A tryptophan lies beside a β-strand of the target, offering a broad aromatic face to any binder that pairs with that strand. The target is FAD:protein FMN transferase from Streptomyces, possibly a single domain of it, and the binder is a 73-residue minibinder. All structures and effects on binding here come from a prediction model, so they are presumably reasonable guesses, not measurements.

Target sequence: MKGWSVQRGADLLAAAGARRFCLNAGGDVVAAGGPWRVGVRHPEHADRLCTVLHLTDGAVATSARYERGDHILDGRTGRPATGLLSLTVVAPTLTEADTVATAAFALGREGIDWAAARPGCEVFAVDADRRVVRTSGFRTAGALREPAV

Starting binder: DELPFYVKKKKIYPSGRGYIRLTLRNKDGEKFVADVWFPPDKQEKILNAIIELIKLTDDVSPSDVELFIFTSD

A model of the two together, with the target as the first chain:
Amino acid sequence: MKGWSVQRGADLLAAAGARRFCLNAGGDVVAAGGPWRVGVRHPEHADRLCTVLHLTDGAVATSARYERGDHILDGRTGRPATGLLSLTVVAPTLTEADTVATAAFALGREGIDWAAARPGCEVFAVDADRRVVRTSGFRTAGALREPAV
Amino acid sequence: DELPFYVKKKKIYPSGRGYIRLTLRNKDGEKFVADVWFPPDKQEKILNAIIELIKLTDDVSPSDVELFIFTSD
């Protein structure tokens, strides 16, 4: 939730009596009353999705190199700092999802297992070799794909 | 600047349930999308909540707001 309070928006809607909604701010998501299909951005192609998450309730946050303008795999200074291109977390709240995603991304490959051990968290990560690692509870439909046209 | 934004209203979903899609863009081009379903008796409260959400979202110009409202007849 960079410039917006997505959780605050969800709280306003719930207080007004909405029971089914999905708020998405730049990949930070809060959803209720699903099912919802939530796109996970491809870490190297901003106009593509690397997967689609199926979410009934909860929140989603992603930490990635592309969010800071850094390019993936800058080998000129040595090895990639974290070994991950992106890491997406599903959690009961956006605060949890964002906190866990940020910390786990900074830890790199070891951050995947660390995040997965957090209560109520599911993880989807793309490493520097473009391999996908995900927890079994991170429900997806379809792998990496491109727009038809 | 921070002037009131232009809101489009369109009725294209004649059901017993209300639906709103809100799309905003901030000055950096970051997109916010809200999809909300609500029972008909909550329509006014939901619309007020959407207006409050728009007012609380800084850096939104009027030209970057799209609001589609689908209500029952």
């Amino acid at each position: 939730m960079k410039g917006w309070s997505v959780q605050r928006g969800a709280d306003l809607l719930a207080a007004a009596g909405a029971r089914r909604f999905c708020l998405n701010a730049g990949g930070d998501v809060v959803a209720a009353g699903g099912p919802w299909r939530v796109g996970v951005r491809h870490p190297e192609h901003a106009d593509r999705l690397c997967t689609v998450l199926h979410l009934t309730d909860g929140a989603v946050a992603t930490s990635a190199r592309y969010e800071r303008g850094d390019h993936i795999l800058d080998g000129r200074t040595g090895r990639p700092a974290t070994g991950l291109l992106s890491l997406t977390v599903v959690a009961p709240t956006l605060t949890e999802a964002d906190t866990v995603a940020t910390a786990a991304f900074a830890l790199g490959r070891e951050g995947i297992d660390w995040a997965a051990a957090r209560p109520g968290c599911e993880v989807f990560a793309v490493d520097a070799d473009r391999r996908v690692v995900r927890t079994s509870g991170f429900r997806t439909a379809g792998a990496l794909r491109e727009p038809a046209v | 600047d921070e002037l009131p934004f232009y809101v489009k209203k369109k009725k294209i979903y004649p059901s017993g349930r209300g639906y709103i899609r809100l799309t905003l863009r901030n000055k950096d081009g970051e997109k916010f999308v809200a999809d909300v379903w609500f029972p008909p008796d909550k329509q006014e409260k939901i619309l007020n909540a959407i207006i409050e959400l728009i007012k609380l979202t800084d850096d939104v110009s009027p030209s970057d707001v799209e609001l589609f409202i689908f209500t029952s007849d």

The tryptophan is the target's Trp36. Binder residues 31, 33, 35 and 37 form backbone hydrogen bonds with the target's Gly26, Asn24, Cys22 and Arg20, respectively. Alongside, the binder's helix lies against a target helix carrying Gly9, Leu12, Leu13 and Ala16. Each mutant is built on the running best, initially the starting binder, and compared with it.

## Mutant 1: T57F

Regarding the target, the T57F variant is a better predicted binder than the running best. Thr57, in the loop after the binder's helix, touches the target's Trp4, whereas Phe57 rests on Met1. The binder's Phe32 shifts from Trp4 to Val6, Trp37 gains the target's Phe21, and Ala49 gains Leu13, while Asp35 loses Trp36. The larger, nonpolar ring probably helps the surrounding side chains seat. T57F is carried forward.

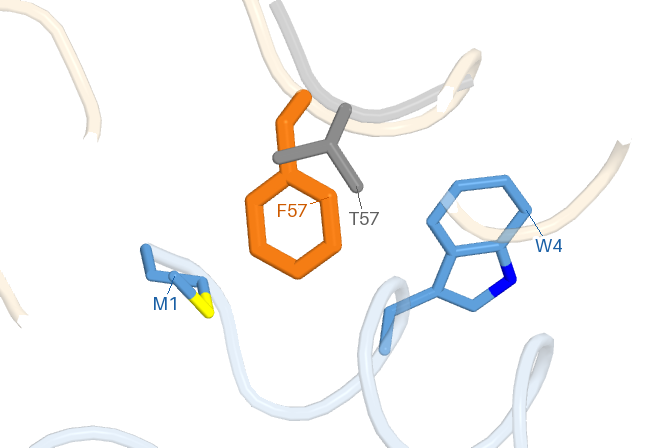
T57F near the target's Met1 and Trp4, with the old side chain gray, the new one orange and target residues blue. Here and below, any dashes link polar atoms that lie close in one sampled model; a bond that most other predictions lack is treated as absent in the text.

## Mutant 2: W37F

What W37F produces in the model is essentially unaltered binding. The binder's Phe37 keeps the backbone bond to the target's Arg20 and still lies against Arg20 and Trp36, losing only Phe21. A smaller ring apparently suffices. Trp37 stays.

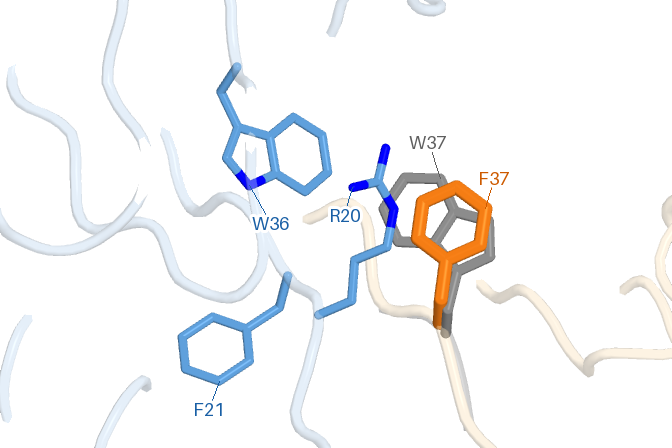
W37F with the target's Arg20, Phe21 and Trp36.

## Mutant 3: K31L

Note that K31L leaves predicted affinity about as it is. Lysine and leucine make the same backbone bond to the target's Gly26, and neither adds a side-chain contact, which likely explains the indifference. Lys31 stays.

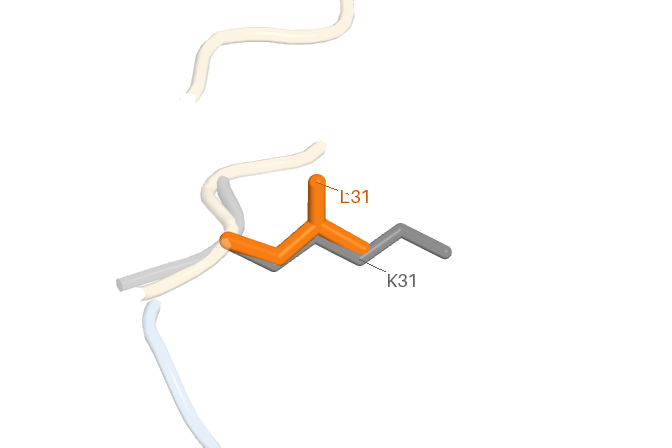
K31L, with no target residue near enough to draw.

## Mutant 4: V36L/W37H/L56R

If V36L/W37H/L56R is introduced, the predicted verdict is severe impairment. In the running best, Val36 touches the target's Leu13 and Phe21, Trp37 covers Arg20, Phe21 and Trp36, and Leu56 lies against Arg8. The model cannot place the mutant reliably, so its contacts are unknown. Repulsion between Arg56 and the target's Arg8 is plausible, but the three mutations cannot be separated. None is kept.

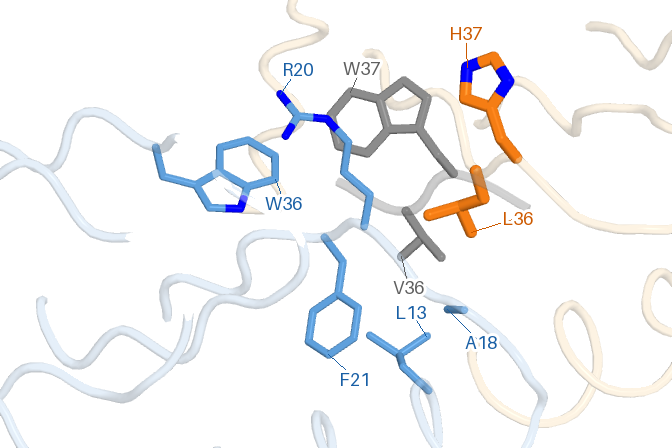
V36L and W37H with the target's Leu13, Ala18, Arg20, Phe21 and Trp36.

## Mutant 5: L53I

The L53I variant is predicted to bind about as well as the running best. Both isomers sit against the target's Gly9 and Leu13. Glycine leaves room on a helix surface, and either side chain seems able to fill it. Leu53 stays.

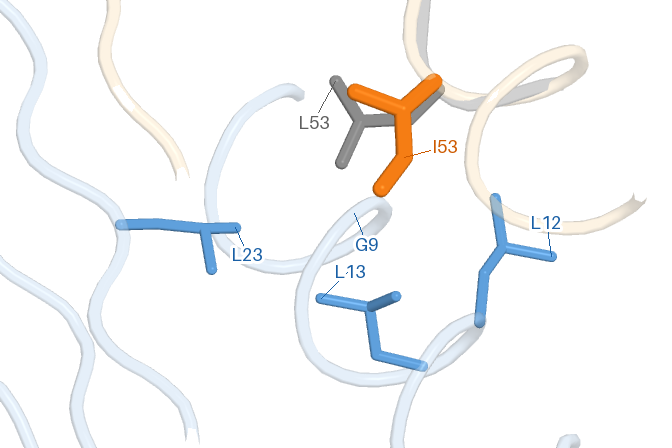
L53I with the target's Gly9, Leu12, Leu13 and Leu23.

## Mutant 6: D35M/I46L/L56S

What D35M/I46L/L56S produces is much weaker predicted binding. Met35 keeps the backbone bond to the target's Cys22 and adds Trp36, and Leu46 retains Ala16 and Ala18. Ser56, however, lets go of Arg8. The binder's Ala49 also loses Leu12 and Leu13, and Trp37 loses Phe21. This suggests loosened helix packing, though no single mutation can be blamed. All three are dropped.

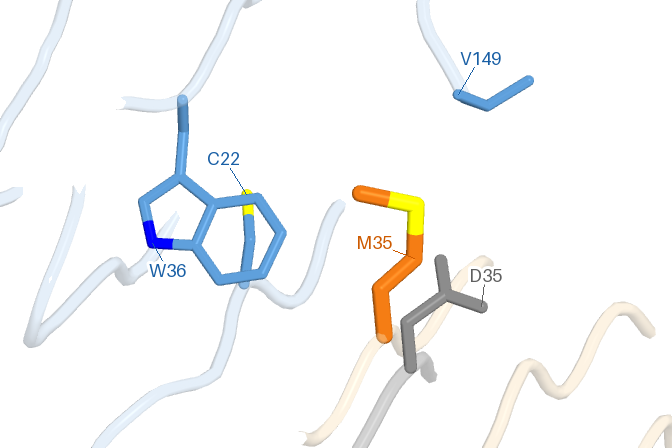
D35M with the target's Cys22, Trp36 and Val149.

## Mutant 7: R17S/L53V/F57L

Note that R17S/L53V/F57L sharply weakens predicted affinity. Ser17 removes a positive charge near the target's Arg20, Val53 adds Leu23 to its contacts, and Leu57 moves from Met1 to Val6 and Ala25. Meanwhile the binder's Phe32 loses Val6, and Trp37 loses Phe21 and Trp36. Two smaller hydrophobic side chains may seat the helix differently, outweighing any relief of repulsion. The running best stands.

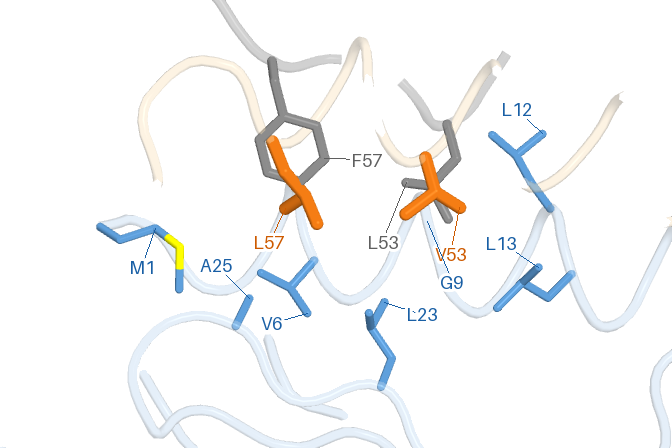
L53V and F57L with the target's Met1, Val6, Gly9, Leu12, Leu13, Leu23 and Ala25.

## Mutant 8: I50E

If I50E is introduced, binding is expected to suffer greatly. The binder's Ile50 rests on the target's Leu13, and with glutamate the model finds no trustworthy arrangement of the complex. The likely reason is the cost of burying a carboxylate among nonpolar side chains, where nothing replaces the water it loses. Ile50 stays.

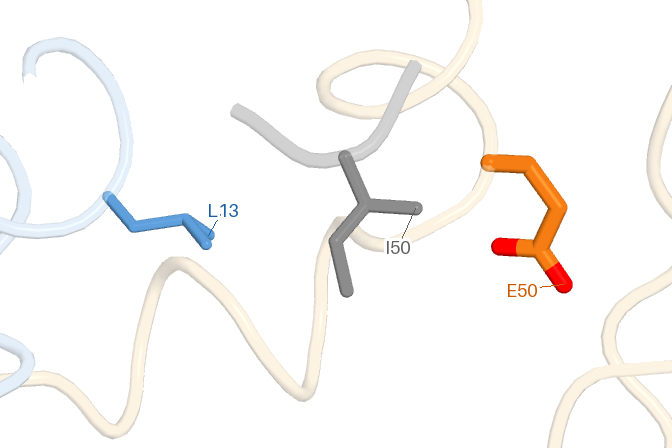
I50E laid onto the earlier design's pose, with the target's Leu13.

## Mutant 9: A49L/I50L/F57M

Regarding the target, A49L/I50L/F57M is a worse predicted binder than the running best. Each position keeps its target partners: Leu12 and Leu13 for 49, Leu13 for 50, and Met1 for 57. The binder's Ile46 gains Leu13, but along its strand Phe32 loses Val6, Ala34 loses Leu23, and Trp37 loses Phe21. Extra bulk at 49 could be wedging the partners apart, although the other mutations may contribute. None is retained.

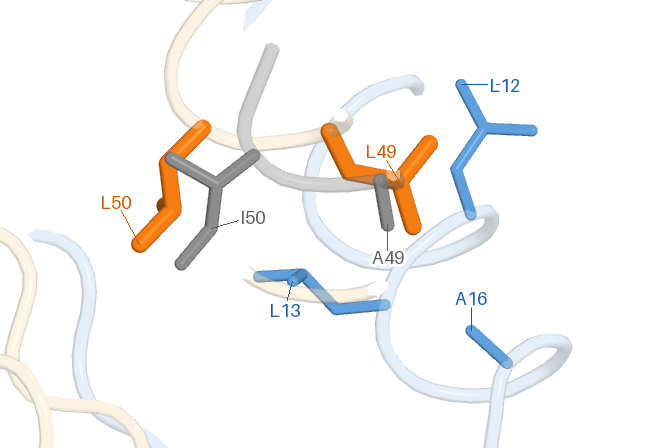
A49L and I50L with the target's Leu12, Leu13 and Ala16.

## Mutant 10: V33A/A34F/L56D

What V33A/A34F/L56D produces is far weaker modelled binding. Ala33 preserves the backbone bond to the target's Asn24, and Phe34 still meets Leu23, but Asp56 leaves Arg8 and only grazes Trp4. The binder's Phe32 trades Met1, Val6 and Leu23 for Trp4, while Asp35 gains Trp36 and Leu53 gains Leu12. Crowding at 34 and lost packing at 56 are both possible causes. The set is discarded.

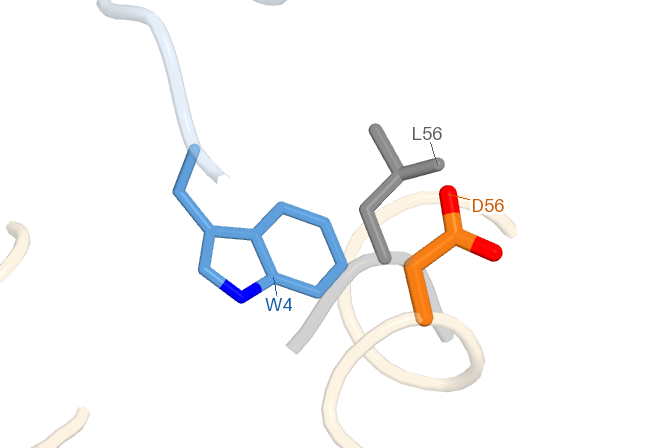
L56D near the target's Trp4, with the old binder laid onto the new pose.

## Mutant 11: I12G/D35E/L53I

Note that I12G/D35E/L53I improves predicted affinity. Binder position 12 has no stable target contact before or after, Glu35 keeps the backbone bond to the target's Cys22, and Ile53 keeps Gly9 and Leu13. These contacts do not explain the gain. L53I alone is neutral, which points to the other mutations or to the combination. All three join T57F in the running best.

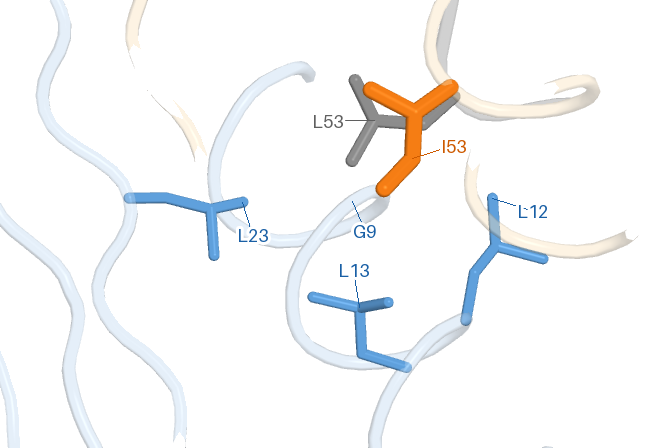
L53I with the target's Gly9, Leu12, Leu13 and Leu23.

## Mutant 12: V33I/V36F/W37E

If V33I/V36F/W37E is introduced, the predicted verdict is no real change. Ile33 holds the backbone bond to the target's Asn24, and Phe36 keeps Leu13 and Phe21. Glu37 gives up Phe21 and Trp36 but adds a salt bridge to its backbone partner, Arg20. The binder's Glu35 gains Trp36, and Glu52 and Ile53 gain Leu12, while Phe32 loses Val6 and Ile46 loses Ala18. Charge pairing may offset the lost aromatic packing. The set is not adopted.

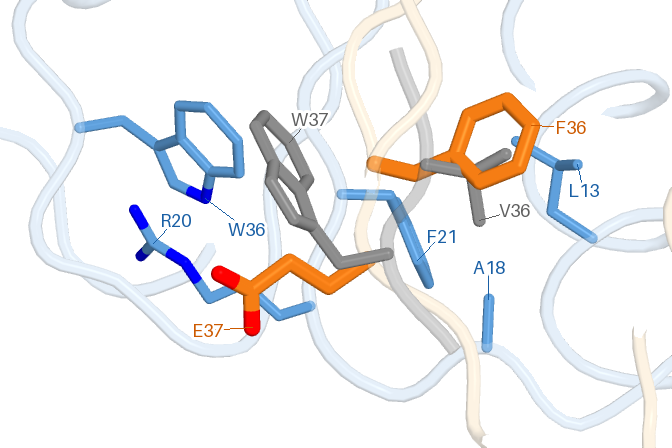
V36F and W37E with the target's Leu13, Ala18, Arg20, Phe21 and Trp36.

## Mutant 13: F32L/K45L/L56E

The F32L/K45L/L56E variant is expected to bind about as well as the running best. Leu32 keeps the target's Leu23 and Ala25 and swaps Val6 for Trp4, while Leu45 keeps Ala16. Glu56 lies against Trp4 and Arg8, hydrogen bonding to the first and forming a salt bridge with the second. The binder's Glu35, Glu52 and Ile53 gain Trp36, Leu12 and Trp4, respectively, and Trp37 loses Phe21. Glutamate seems to have the reach that aspartate lacks at 56, though their accompanying mutations differ. Nothing is carried forward.

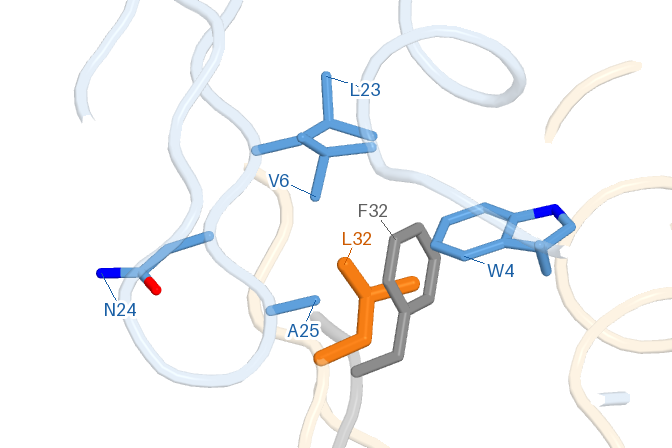
F32L with the target's Trp4, Val6, Leu23, Asn24 and Ala25.

## Mutant 14: E30P

What E30P produces is roughly unaltered predicted binding. The binder's Glu30 hydrogen bonds to the backbone of the target's Met1, whereas proline makes no lasting contact. The Lys31 bond to the target's Gly26 also goes, as do the Phe32 contact with Val6 and the Ala34 contact with Leu23, while Glu35 gains Trp36. This end of the strand pairing appears dispensable. Glu30 stays.

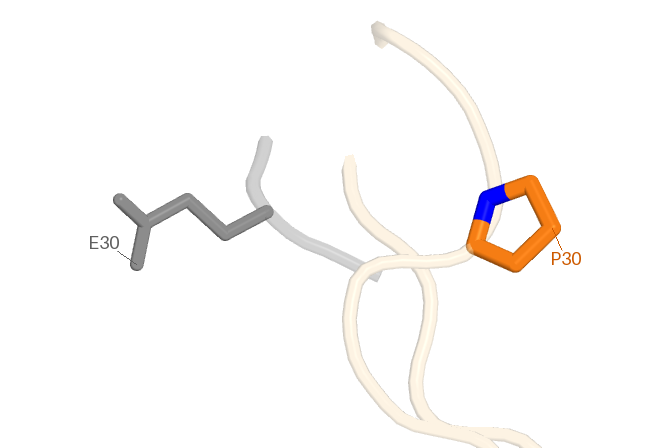
E30P with the old binder laid onto the new pose and no target residue near enough to draw.

## Mutant 15: E30M

Note that E30M leaves modelled affinity much as it is. Met30 exchanges the hydrogen bond to the target's Met1 for packing against Ala25 and Gly26. Taken with the proline result, this suggests that neither interaction is worth much. Glu30 is again retained.

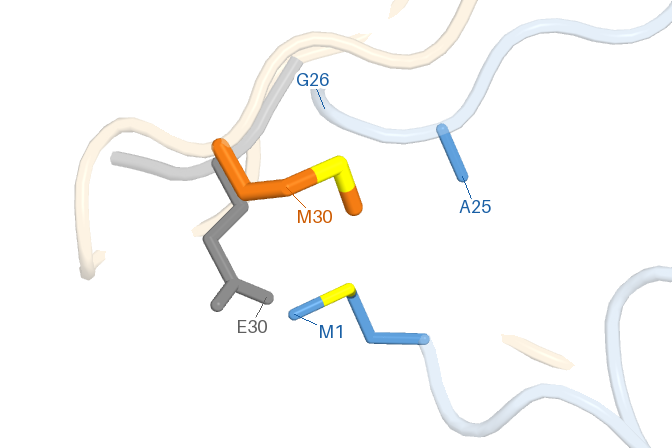
E30M with the target's Met1, Ala25 and Gly26.

## Mutant 16: A49F

If A49F is introduced, the predicted verdict is a large impairment. Phe49 touches the target's Leu12 and Leu13 just as alanine does, but the binder's Phe32 loses Val6, Ala34 loses Leu23, and Trp37 loses Phe21. The same losses accompany Leu49 in mutant 9. With the position now isolated, the natural inference is that a large side chain props the binder away from the target. Ala49 stays.

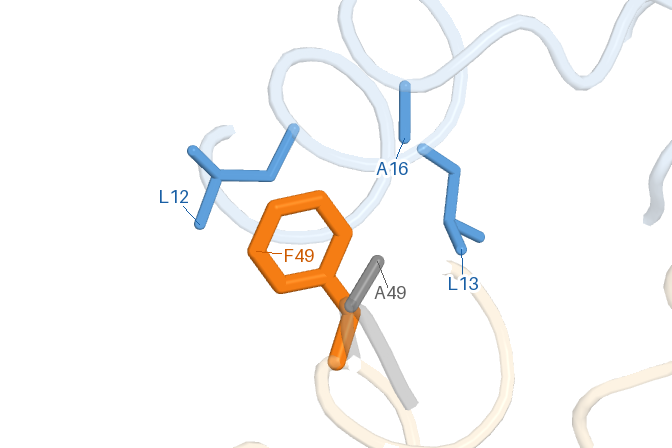
A49F with the target's Leu12, Leu13 and Ala16.

## Mutant 17: Y6R

Regarding the target, the Y6R variant is a better predicted binder than the running best. Position 6 is in the binder's first strand, and neither tyrosine nor arginine there touches the target consistently. The contacts offer no explanation, although an effect on the binder's own fold or charge is conceivable. Y6R is carried forward.

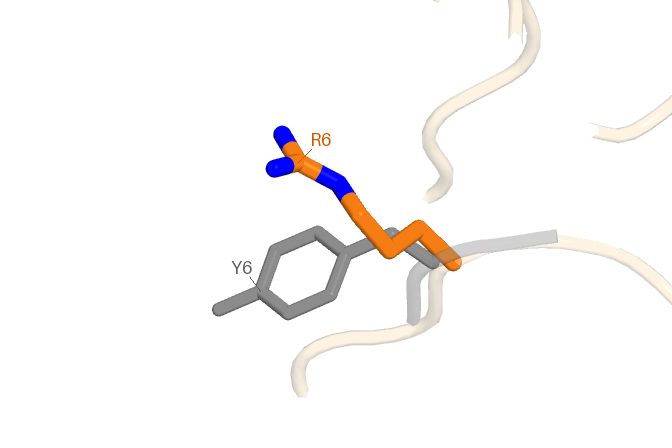
Y6R, with no target residue near enough to draw.

## Mutant 18: K9R/E30S/W37F

What K9R/E30S/W37F produces is about the same predicted binding. Arg9, like the lysine it replaces, has no steady target partner. Ser30 loses the bond to the target's Met1, and Phe37 loses Phe21 while keeping Arg20 and Trp36. The binder's Glu35 gains Trp36 and Ile53 gains Leu12, while Phe32 loses Val6. This agrees with the tolerance already seen at 30 and 37. The set is not kept.

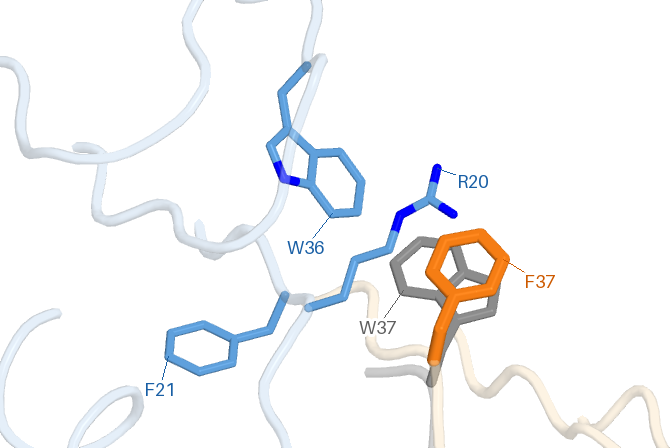
W37F with the target's Arg20, Phe21 and Trp36.

## The overall best and the target's preferences

The best design is mutant 17, which carries Y6R/I12G/D35E/L53I/T57F. Its interface is modelled with confidence, and it is predicted to bind far better than the starting binder.

Final binder: DELPFRVKKKKGYPSGRGYIRLTLRNKDGEKFVAEVWFPPDKQEKILNAIIEIIKLFDDVSPSDVELFIFTSD

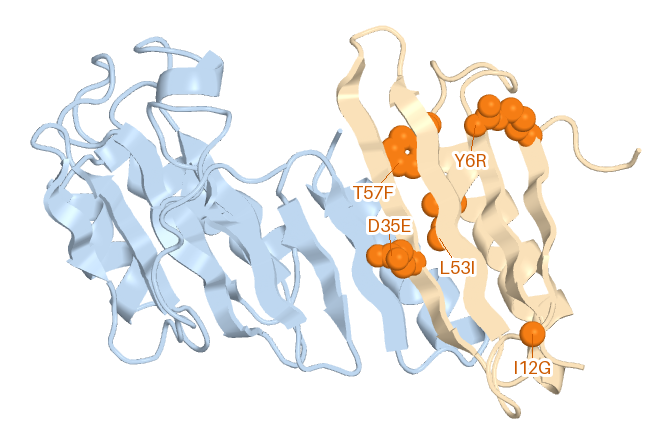
The final complex, with the target pale blue, the binder pale orange and side chains that differ from the start as orange spheres.

The predictions favor a binder that pairs a strand with the target's Arg20, Cys22 and Asn24 through positions 37, 35 and 33, and buries Leu13, Phe21 and Leu23 under well-fitted hydrophobic side chains. Around Leu13, that means alanine at binder position 49, isoleucine at 50, and leucine or isoleucine at 53. The strand contributes nonpolar residues at 32, 34 and 36, and phenylalanine is favored at 57, beside the target's Met1.

The edges allow more choice. Position 37 accepts either tryptophan or phenylalanine and, in one combination, a glutamate that pairs with the target's Arg20. Position 56 appears to need enough length to lie along the target's Arg8, as leucine and glutamate do. Positions 30 and 31 are permissive. Arg6, Gly12 and Glu35 belong to favored designs, for reasons the contacts do not reveal.

The clearest things to avoid are bulk at 49 and a negative charge at 50. On weaker evidence, from combined mutations only, the predictions also disfavor serine, aspartate or arginine at 56, a large ring at 34, and shrinking 53 and 57 together.